Nanobody design against ribosomal protein L7/L12

The binder, a nanobody of 119 residues, covers a patch of strands and neighbouring loops and helices on the 50S ribosomal protein L7/L12 from Oscillatoriales. Small hydrophobic side chains lie beside a run of basic ones on this surface, with acidic residues nearby. All structures and binding effects described here are computed, and none has been measured.

Target sequence: MDISQIQLRQDEQIARLEKKFDLLLKELGVEKEIRAKTEYEVILELVPADKKIAVLKAVRLLTDMGLKEAKDLVESTPAVIKRKVSGYEAEKIATKLRNAGATVSIH

Starting nanobody: QVQLAETGGGLVQPGGARTLSCAASESVTKFPFLGWYRQAPGKPRELVAEIDYGGSAVYGDSLKGRFTISRDNAANTVNLQMNNLAPEDTALYYCNAFQNKKGKEYEYWGQGTQVTVSS

Predicted structure:
């Protein structure tokens, strides 16, 4: 067994221990700190006039809101699109909206 | 000014159920987020549930599975179904609505309705 294979086995053991440690932290009540990381907001800052339809479509797909509600939201910028999401989810949403042509921030 | 009115509070036995309702002075379709919060004596206000336009909901940690938020656009209400109530659920329950308006964020709160769980 070479050093690369020893390192791979150690990485697997570390991953198992990390899972057990995360579970223990949850049981000890540390999960409030982890939950604070799911309090992000995604803010639609600006929608260029020539991108409005593309951004509207993206908003509807991301939120499942109706057409009227989505139009009202897009026309109320700066506007909160999602809140109480993880940083990963926030970045995913922001990327889809930016690809549609919007200016987006995460707070 | 948006006004929110909670109903459905009161005294309930442990293990019991109760539905809270919140009526809004404007159409609930104007609010991207509608929710319920609660505050027990000596504790900070905490999220119970929040529902978005699409019906997607988030819940406070220990409340998922026992509590269900729903939006009723026809009745113009946001409702909280509470099941299997315990003394630790005793609190003042507040309705909350969020609105984006002319580039600004607005949060509206009701006066609260008391739920008391005791044997």
């Amino acid at each position: 067994m070479d050093i690369s294979q020893i390192q791979l086995r150690q990485d697997e053991q570390i991953a198992r221990l990390e899972k057990k440690f995360d579970l223990l932290l949850k049981e000890l009540g540390v999960e409030k700190e982890i939950r604070a990381k799911t309090e992000y907001e995604v803010i639609l800052e600006l929608v260029p006039a020539d991108k409005k339809i593309a951004v509207l479509k993206a908003v509807r797909l991301l939120t499942d809101m109706g057409l009227k509600e989505a139009k009202d939201l897009v026309e109320s910028t700066p506007a909160v699109i999602k809140r109480k999401v993880s940083g990963y989810e926030a970045e995913k949403i922001a990327t889809k909206l930016r690809n549609a042509g919007a200016t987006v921030s995460i707070h | 000014q948006v006004q929110l009115a909670e109903t459905g509070g009161g005294l309930v036995q442990p293990g019991g159920a109760r539905t809270l309702s919140c009526a809004a002075s404007e159409s609930v379709t104007k609010f991207p987020f509608l929710g319920w919060y609660r505050q027990a004596p000596g504790k900070p206000r905490e999220l119970v549930a929040e529902i978005d336009y699409g019906g997607s909901a988030v819940y406070g940690d220990s409340l998922k599975g026992r509590f269900t938020i729903s939006r009723d656009n026809a009745a113009n209400t946001v409702n909280l179904q509470m099941n299997n109530l315990a003394p630790e659920d005793t609190a003042l329950y507040y309705c909350n609505a969020f609105q984006n308006k002319k580039g600004k964020e607005y949060e509206y709160w009701g006066q609260g309705t008391q739920v008391t769980v005791s044997s």

Residues are numbered sequentially along each chain, without an antibody numbering scheme. In the starting model, the binder's F33 and F98 rest on target V80 and R83, while its E50, D52 and E107 form salt bridges along the target's K82, R83 and K84. Every mutation is in the binder, and each variant is built on and compared with the running best, initially the starting design.

1. With Y53V, predicted affinity falls sharply. The CDR2 tyrosine lies against target M65 and E69, and the shorter valine variant cannot be placed on the target with confidence. Lost packing may matter in this sequence context, but there are no reliable new contacts to test that idea against.

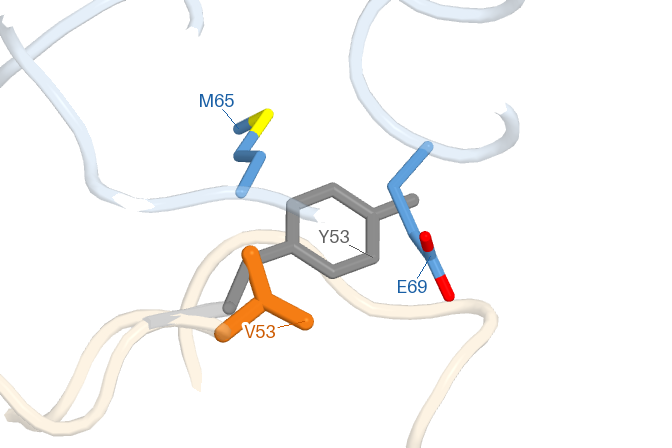
Y53V beside target M65 and E69, with the old side chain in gray, the new one in orange and target residues in blue. In every panel, a dashed line is a polar contact in that particular model; the text goes by what most predictions agree on, which may be fewer bonds.

2. F33L+K104I is predicted to diminish binding greatly. F33 in CDR1 sits against target V80, K82 and R83, whereas K104 in CDR3 only grazes target P78. The variant has no dependable bound arrangement. F33's broader contact makes it the likelier cause, though this pair cannot separate the mutations.

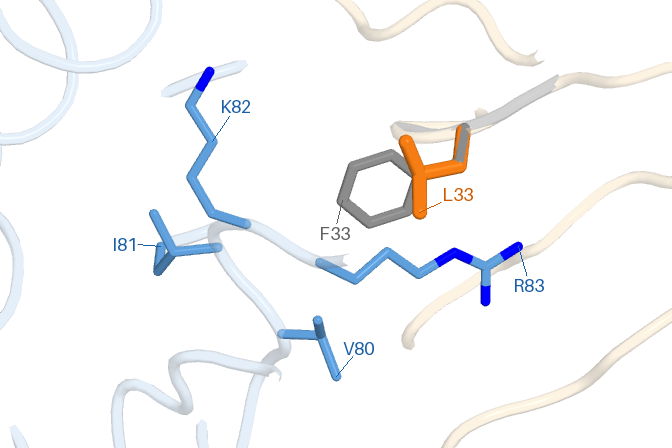
F33L near target V80, I81, K82 and R83, with the variant overlaid on the earlier design's pose.

3. P32N brings a large decrease in predicted affinity. This CDR1 proline makes no lasting contact with the target, and with asparagine the position of the whole binder becomes uncertain. The contacts do not explain the result, although removing a proline can loosen a loop.

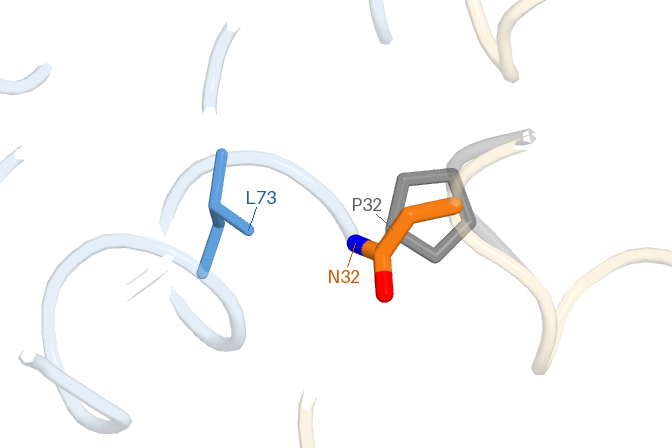
P32N, shown with target L73.

4. For F33Y, predicted affinity drops steeply, and no convincing complex emerges. Tyrosine keeps the ring that meets target V80, K82 and R83 and adds only a hydroxyl. The site may have little tolerance for extra length or polarity.

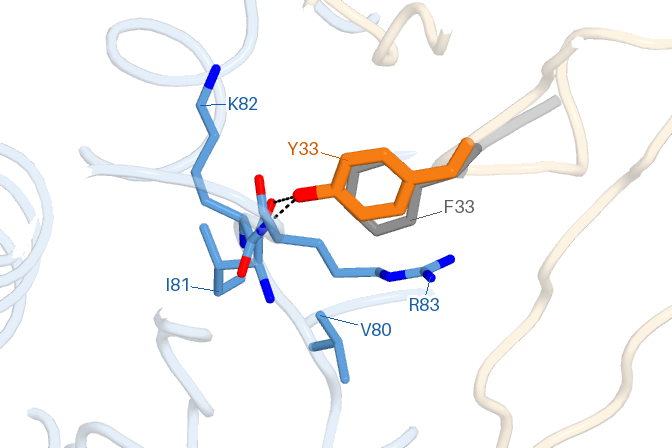
F33Y next to target V80, I81, K82 and R83.

5. N100S+E105R is predicted to boost binding. In CDR3, N100 touches target A79 and hydrogen-bonds to the backbone of V80, and the smaller serine nestles against both residues. E105 contacts target V80 but lies near the like-charged E41, whereas R105 forms a salt bridge with E41. Turning repulsion into attraction is a plausible source of the gain, though neither mutation is tested alone. There are apparent costs: R105 approaches the positive target R83, and binder D61 loses its packing and salt bridge with target R35. This variant becomes the running best.

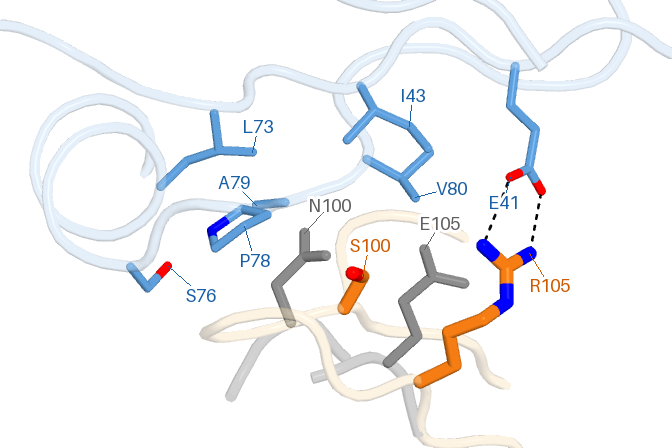
N100S+E105R among target E41, I43, P78, A79 and V80.

6. Predicted affinity decreases greatly with Y53E. The tyrosine's packing on target M65 and E69 gives way to an unresolved binding mode. Glutamate would put a negative charge near E69 and offer M65 less hydrophobic surface, which may account for the loss.

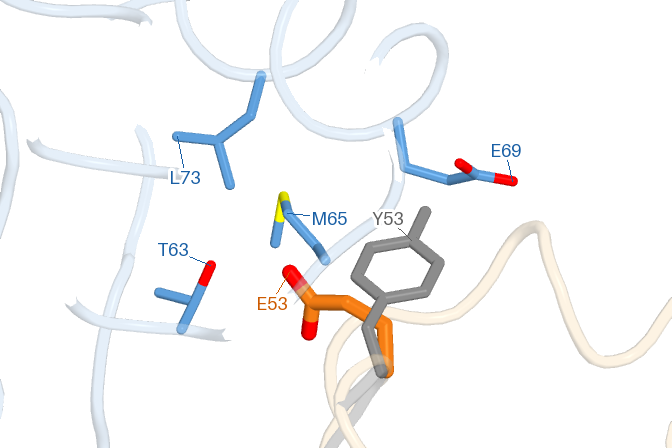
Y53E near target T63, M65, E69 and L73, with the variant overlaid on the earlier design's pose.

7. F33D is predicted to diminish binding severely, and the binder finds no reliable placement. An aspartate might seem suited to target K82 and R83, but the phenylalanine packs against these residues and V80. The long hydrocarbon stems of lysine and arginine can serve as a hydrophobic surface, which a short, charged side chain probably covers poorly.

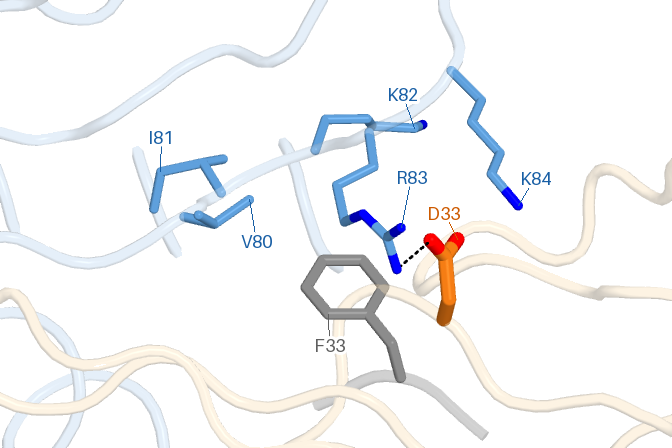
F33D alongside target V80, I81, K82, R83 and K84.

8. With G103L, predicted affinity falls. The CDR3 glycine forms a backbone-to-backbone hydrogen bond with target P78, and leucine replaces that bond with packing on the same proline. Glycine can adopt backbone angles that other residues resist, so it may allow a close approach that is worth more than the added hydrophobic contact.

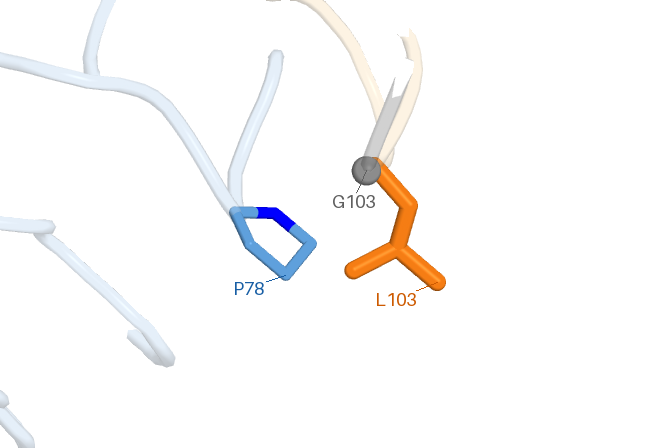
G103L at target P78, with the earlier binder overlaid on the new pose.

9. G54Y decreases predicted affinity. G54 in CDR2 just brushes target T63 and D64. The tyrosine reaches target L62, T63 and K82, but the neighbouring binder residue Y53 loses contact with target E69. The added bulk seems to shift the loop, gaining contact in one place at the expense of another.

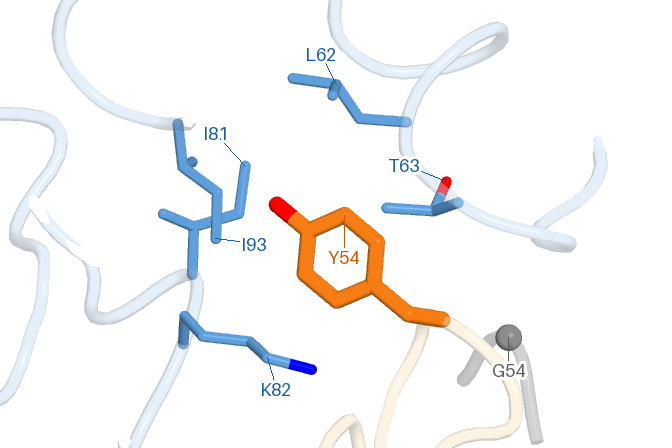
G54Y among target L62, T63, I81, K82 and I93, with the earlier binder overlaid on the new pose.

10. Predicted affinity falls a long way with G54Q+S100K. Where glycine hardly meets the target, Q54 packs on T63 and hydrogen-bonds to K82 and to the backbones of L62 and T63. K100 keeps the serine's contacts with target A79 and V80, and binder K101 gains a salt bridge to target D72. These additions do not explain the loss. Either larger side chain could strain its loop, and their effects cannot be told apart.

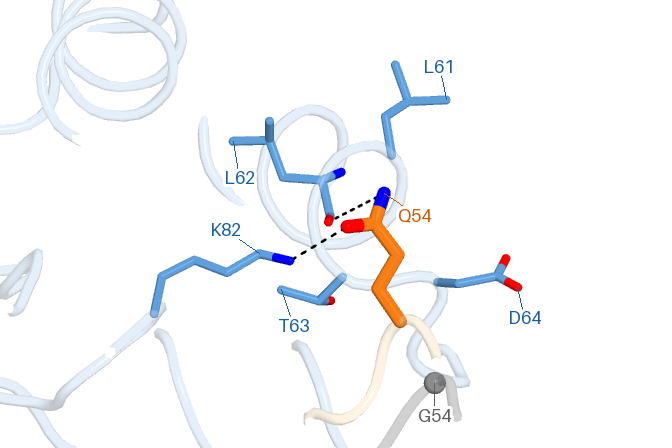
G54Q with target L61, L62, T63, D64 and K82.

11. F33P is predicted to diminish binding markedly. The ring that covers target V80, K82 and R83 is gone, and the model settles on no trustworthy complex. Proline is nonpolar, but it probably lacks the necessary reach and may also distort CDR1.

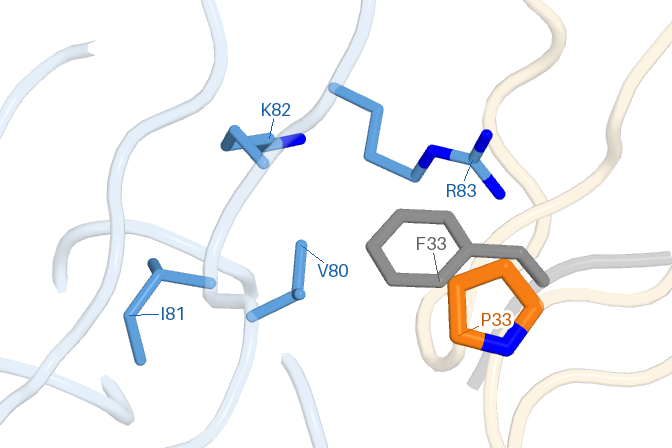
F33P facing target V80, I81, K82 and R83.

12. S100F+R105Y causes a steep fall in predicted affinity and leaves the binder's placement in doubt. Phenylalanine may crowd the spot where serine meets target A79 and V80, and tyrosine cannot reproduce the arginine's salt bridge to target E41. Either change could be responsible.

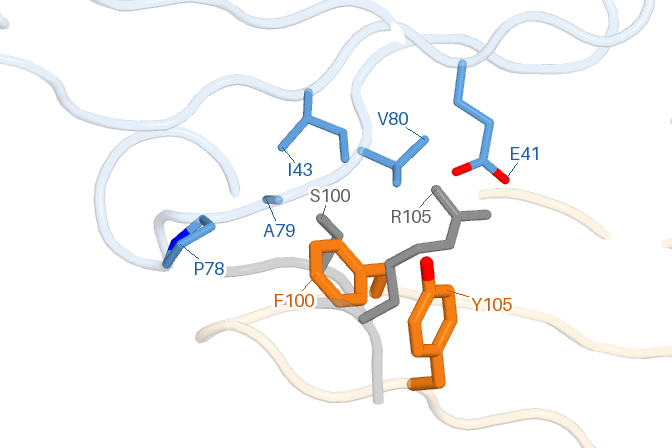
S100F+R105Y near target E41, I43, P78, A79 and V80.

13. With P32N, now made alongside N100S+E105R, predicted affinity rises. The proline has no persistent target contact, while the asparagine hydrogen-bonds to the backbone of target V80. Binder R105 is also no longer close to the like-charged target R83. The same mutation fared badly in variant 3, so its value appears to depend on CDR3, perhaps because the altered loop leaves room for N32 or steadies the complex. P32N joins the running best.

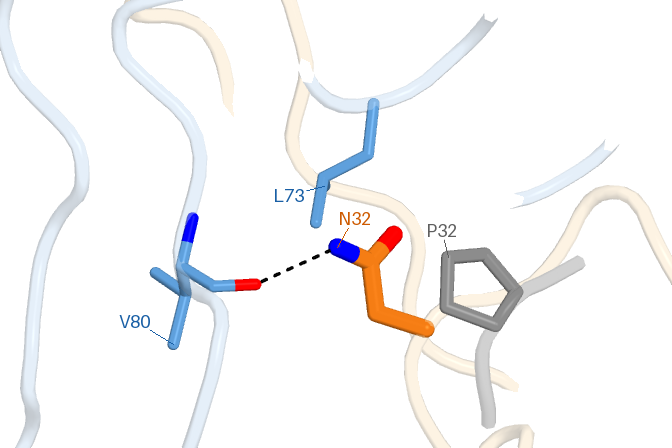
P32N beside target L73 and V80.

14. G54L is predicted to diminish binding substantially. Glycine only skims target T63, D64 and M65, whereas leucine presses on L62, T63 and K82. Binder Y53 picks up target L73 but loses E69, and binder E50 stops packing on target K84. As with G54Y, a side chain here seems to disturb the seating of CDR2.

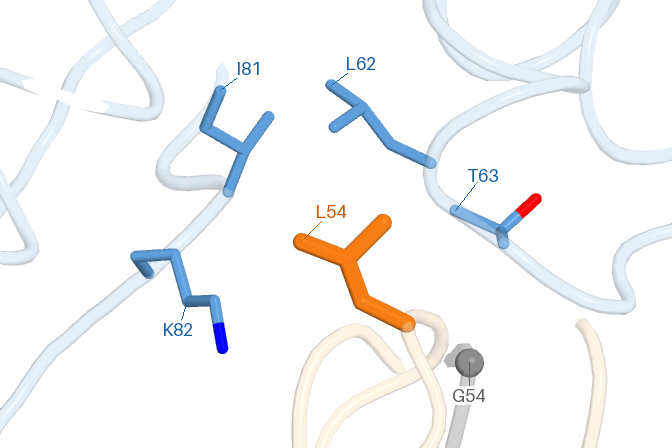
G54L among target L62, T63, I81 and K82, with the earlier binder overlaid on the new pose.

15. F33L, this time as a single mutation, sends predicted affinity sharply down, with no well-defined bound position. Leucine is hydrophobic but lacks the flat ring that spans target V80, K82 and R83. Together with the tyrosine, aspartate and proline results, this suggests that the site needs both the shape and the nonpolar character of phenylalanine.

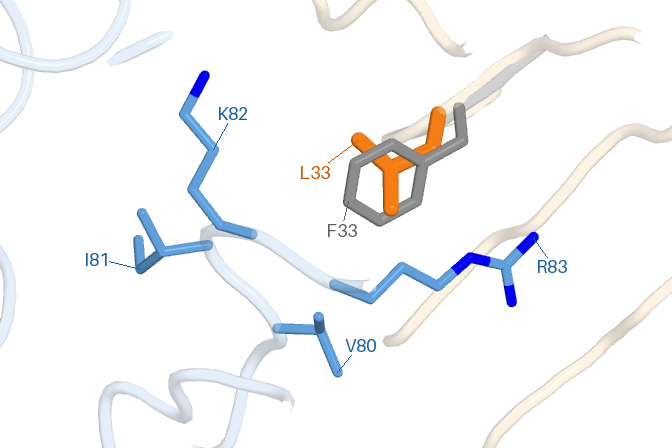
F33L against target V80, I81, K82 and R83.

16. For E50L, predicted affinity decreases heavily. E50 in CDR2 forms salt bridges with target R83 and K84 and packs on K84. In the variant the binder docks differently, with L50 against target K57 and L67. The glutamate's charge pairing probably helps hold the nanobody on the basic strand, and leucine cannot supply it.

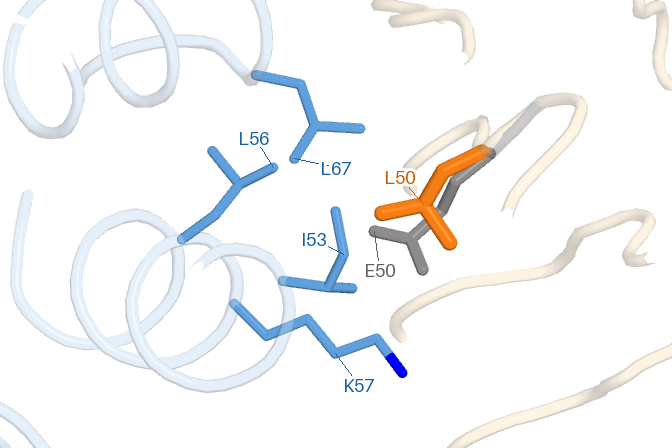
E50L near target I53, L56, K57 and L67, with the earlier binder overlaid on the new pose.

17. Predicted affinity increases when Y53V is added to P32N+N100S+E105R. Valine packs on target M65 and E69, just as tyrosine does, so a large ring is unnecessary in this context. The contacts alone do not explain the gain or the contrast with variant 1. A compact side chain may fit better once the CDR1 and CDR3 mutations support the complex. This variant becomes the running best.

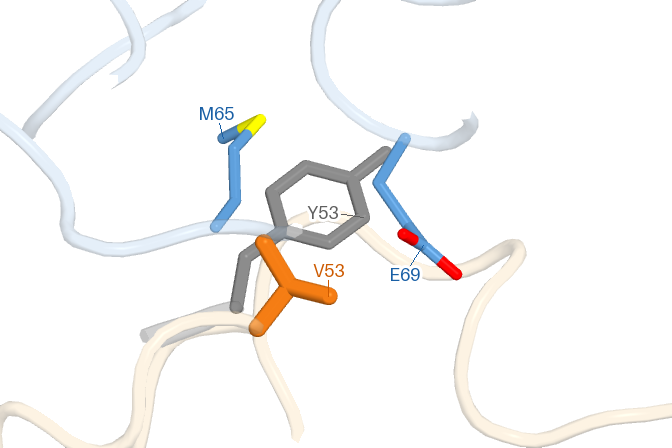
Y53V beside target M65 and E69.

The best design overall is variant 17, which carries P32N+Y53V+N100S+E105R. Its predicted affinity is far higher than that of the starting nanobody, and its interface is modelled with confidence.

Final nanobody: QVQLAETGGGLVQPGGARTLSCAASESVTKFNFLGWYRQAPGKPRELVAEIDVGGSAVYGDSLKGRFTISRDNAANTVNLQMNNLAPEDTALYYCNAFQSKKGKRYEYWGQGTQVTVSS

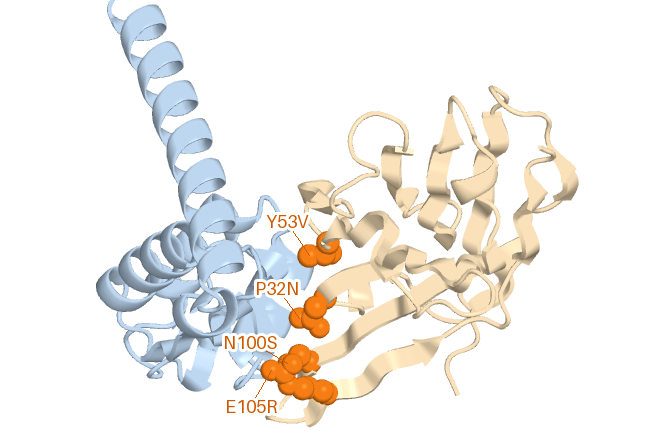
The whole final complex, with the target in pale blue, the binder in pale orange and the side chains that differ from the start as orange spheres.

Against this target, the predictions favor a binder centred on the strand from A79 to K84. Binder F33 and F98 lay aromatic rings over target V80 and R83, and position 33 accepts none of the replacements tried. Acidic side chains meet the strand's positive charges, with binder E50 pairing with target R83 and K84 and binder D52 with target K82. The binder's hydrophobic L47 and V58 also pack against K84.

Around this core, the predictions favor small or polar residues that reach the target's backbone. In the final model, binder N32 and S100 hydrogen-bond to the backbone of V80, binder G103 to that of P78, and binder K102 to those of S76 and P78. Target E41 is matched by a positive side chain at binder position 105, although R105 was introduced only together with S100. Target M65 and E69 are met by a compact, uncharged valine at position 53, with binder T29 also resting on E69.

The predictions argue against replacing the glycines at binder positions 54 and 103 with bulky residues, placing an acid at 53, or swapping the acid at 50 for a hydrophobic residue. Large side chains at 100 are also suspect, though they appear only in paired mutations. New contacts do not guarantee higher predicted affinity, and context matters: P32N and Y53V are both predicted to diminish binding in the starting design and to boost it once other mutations are in place.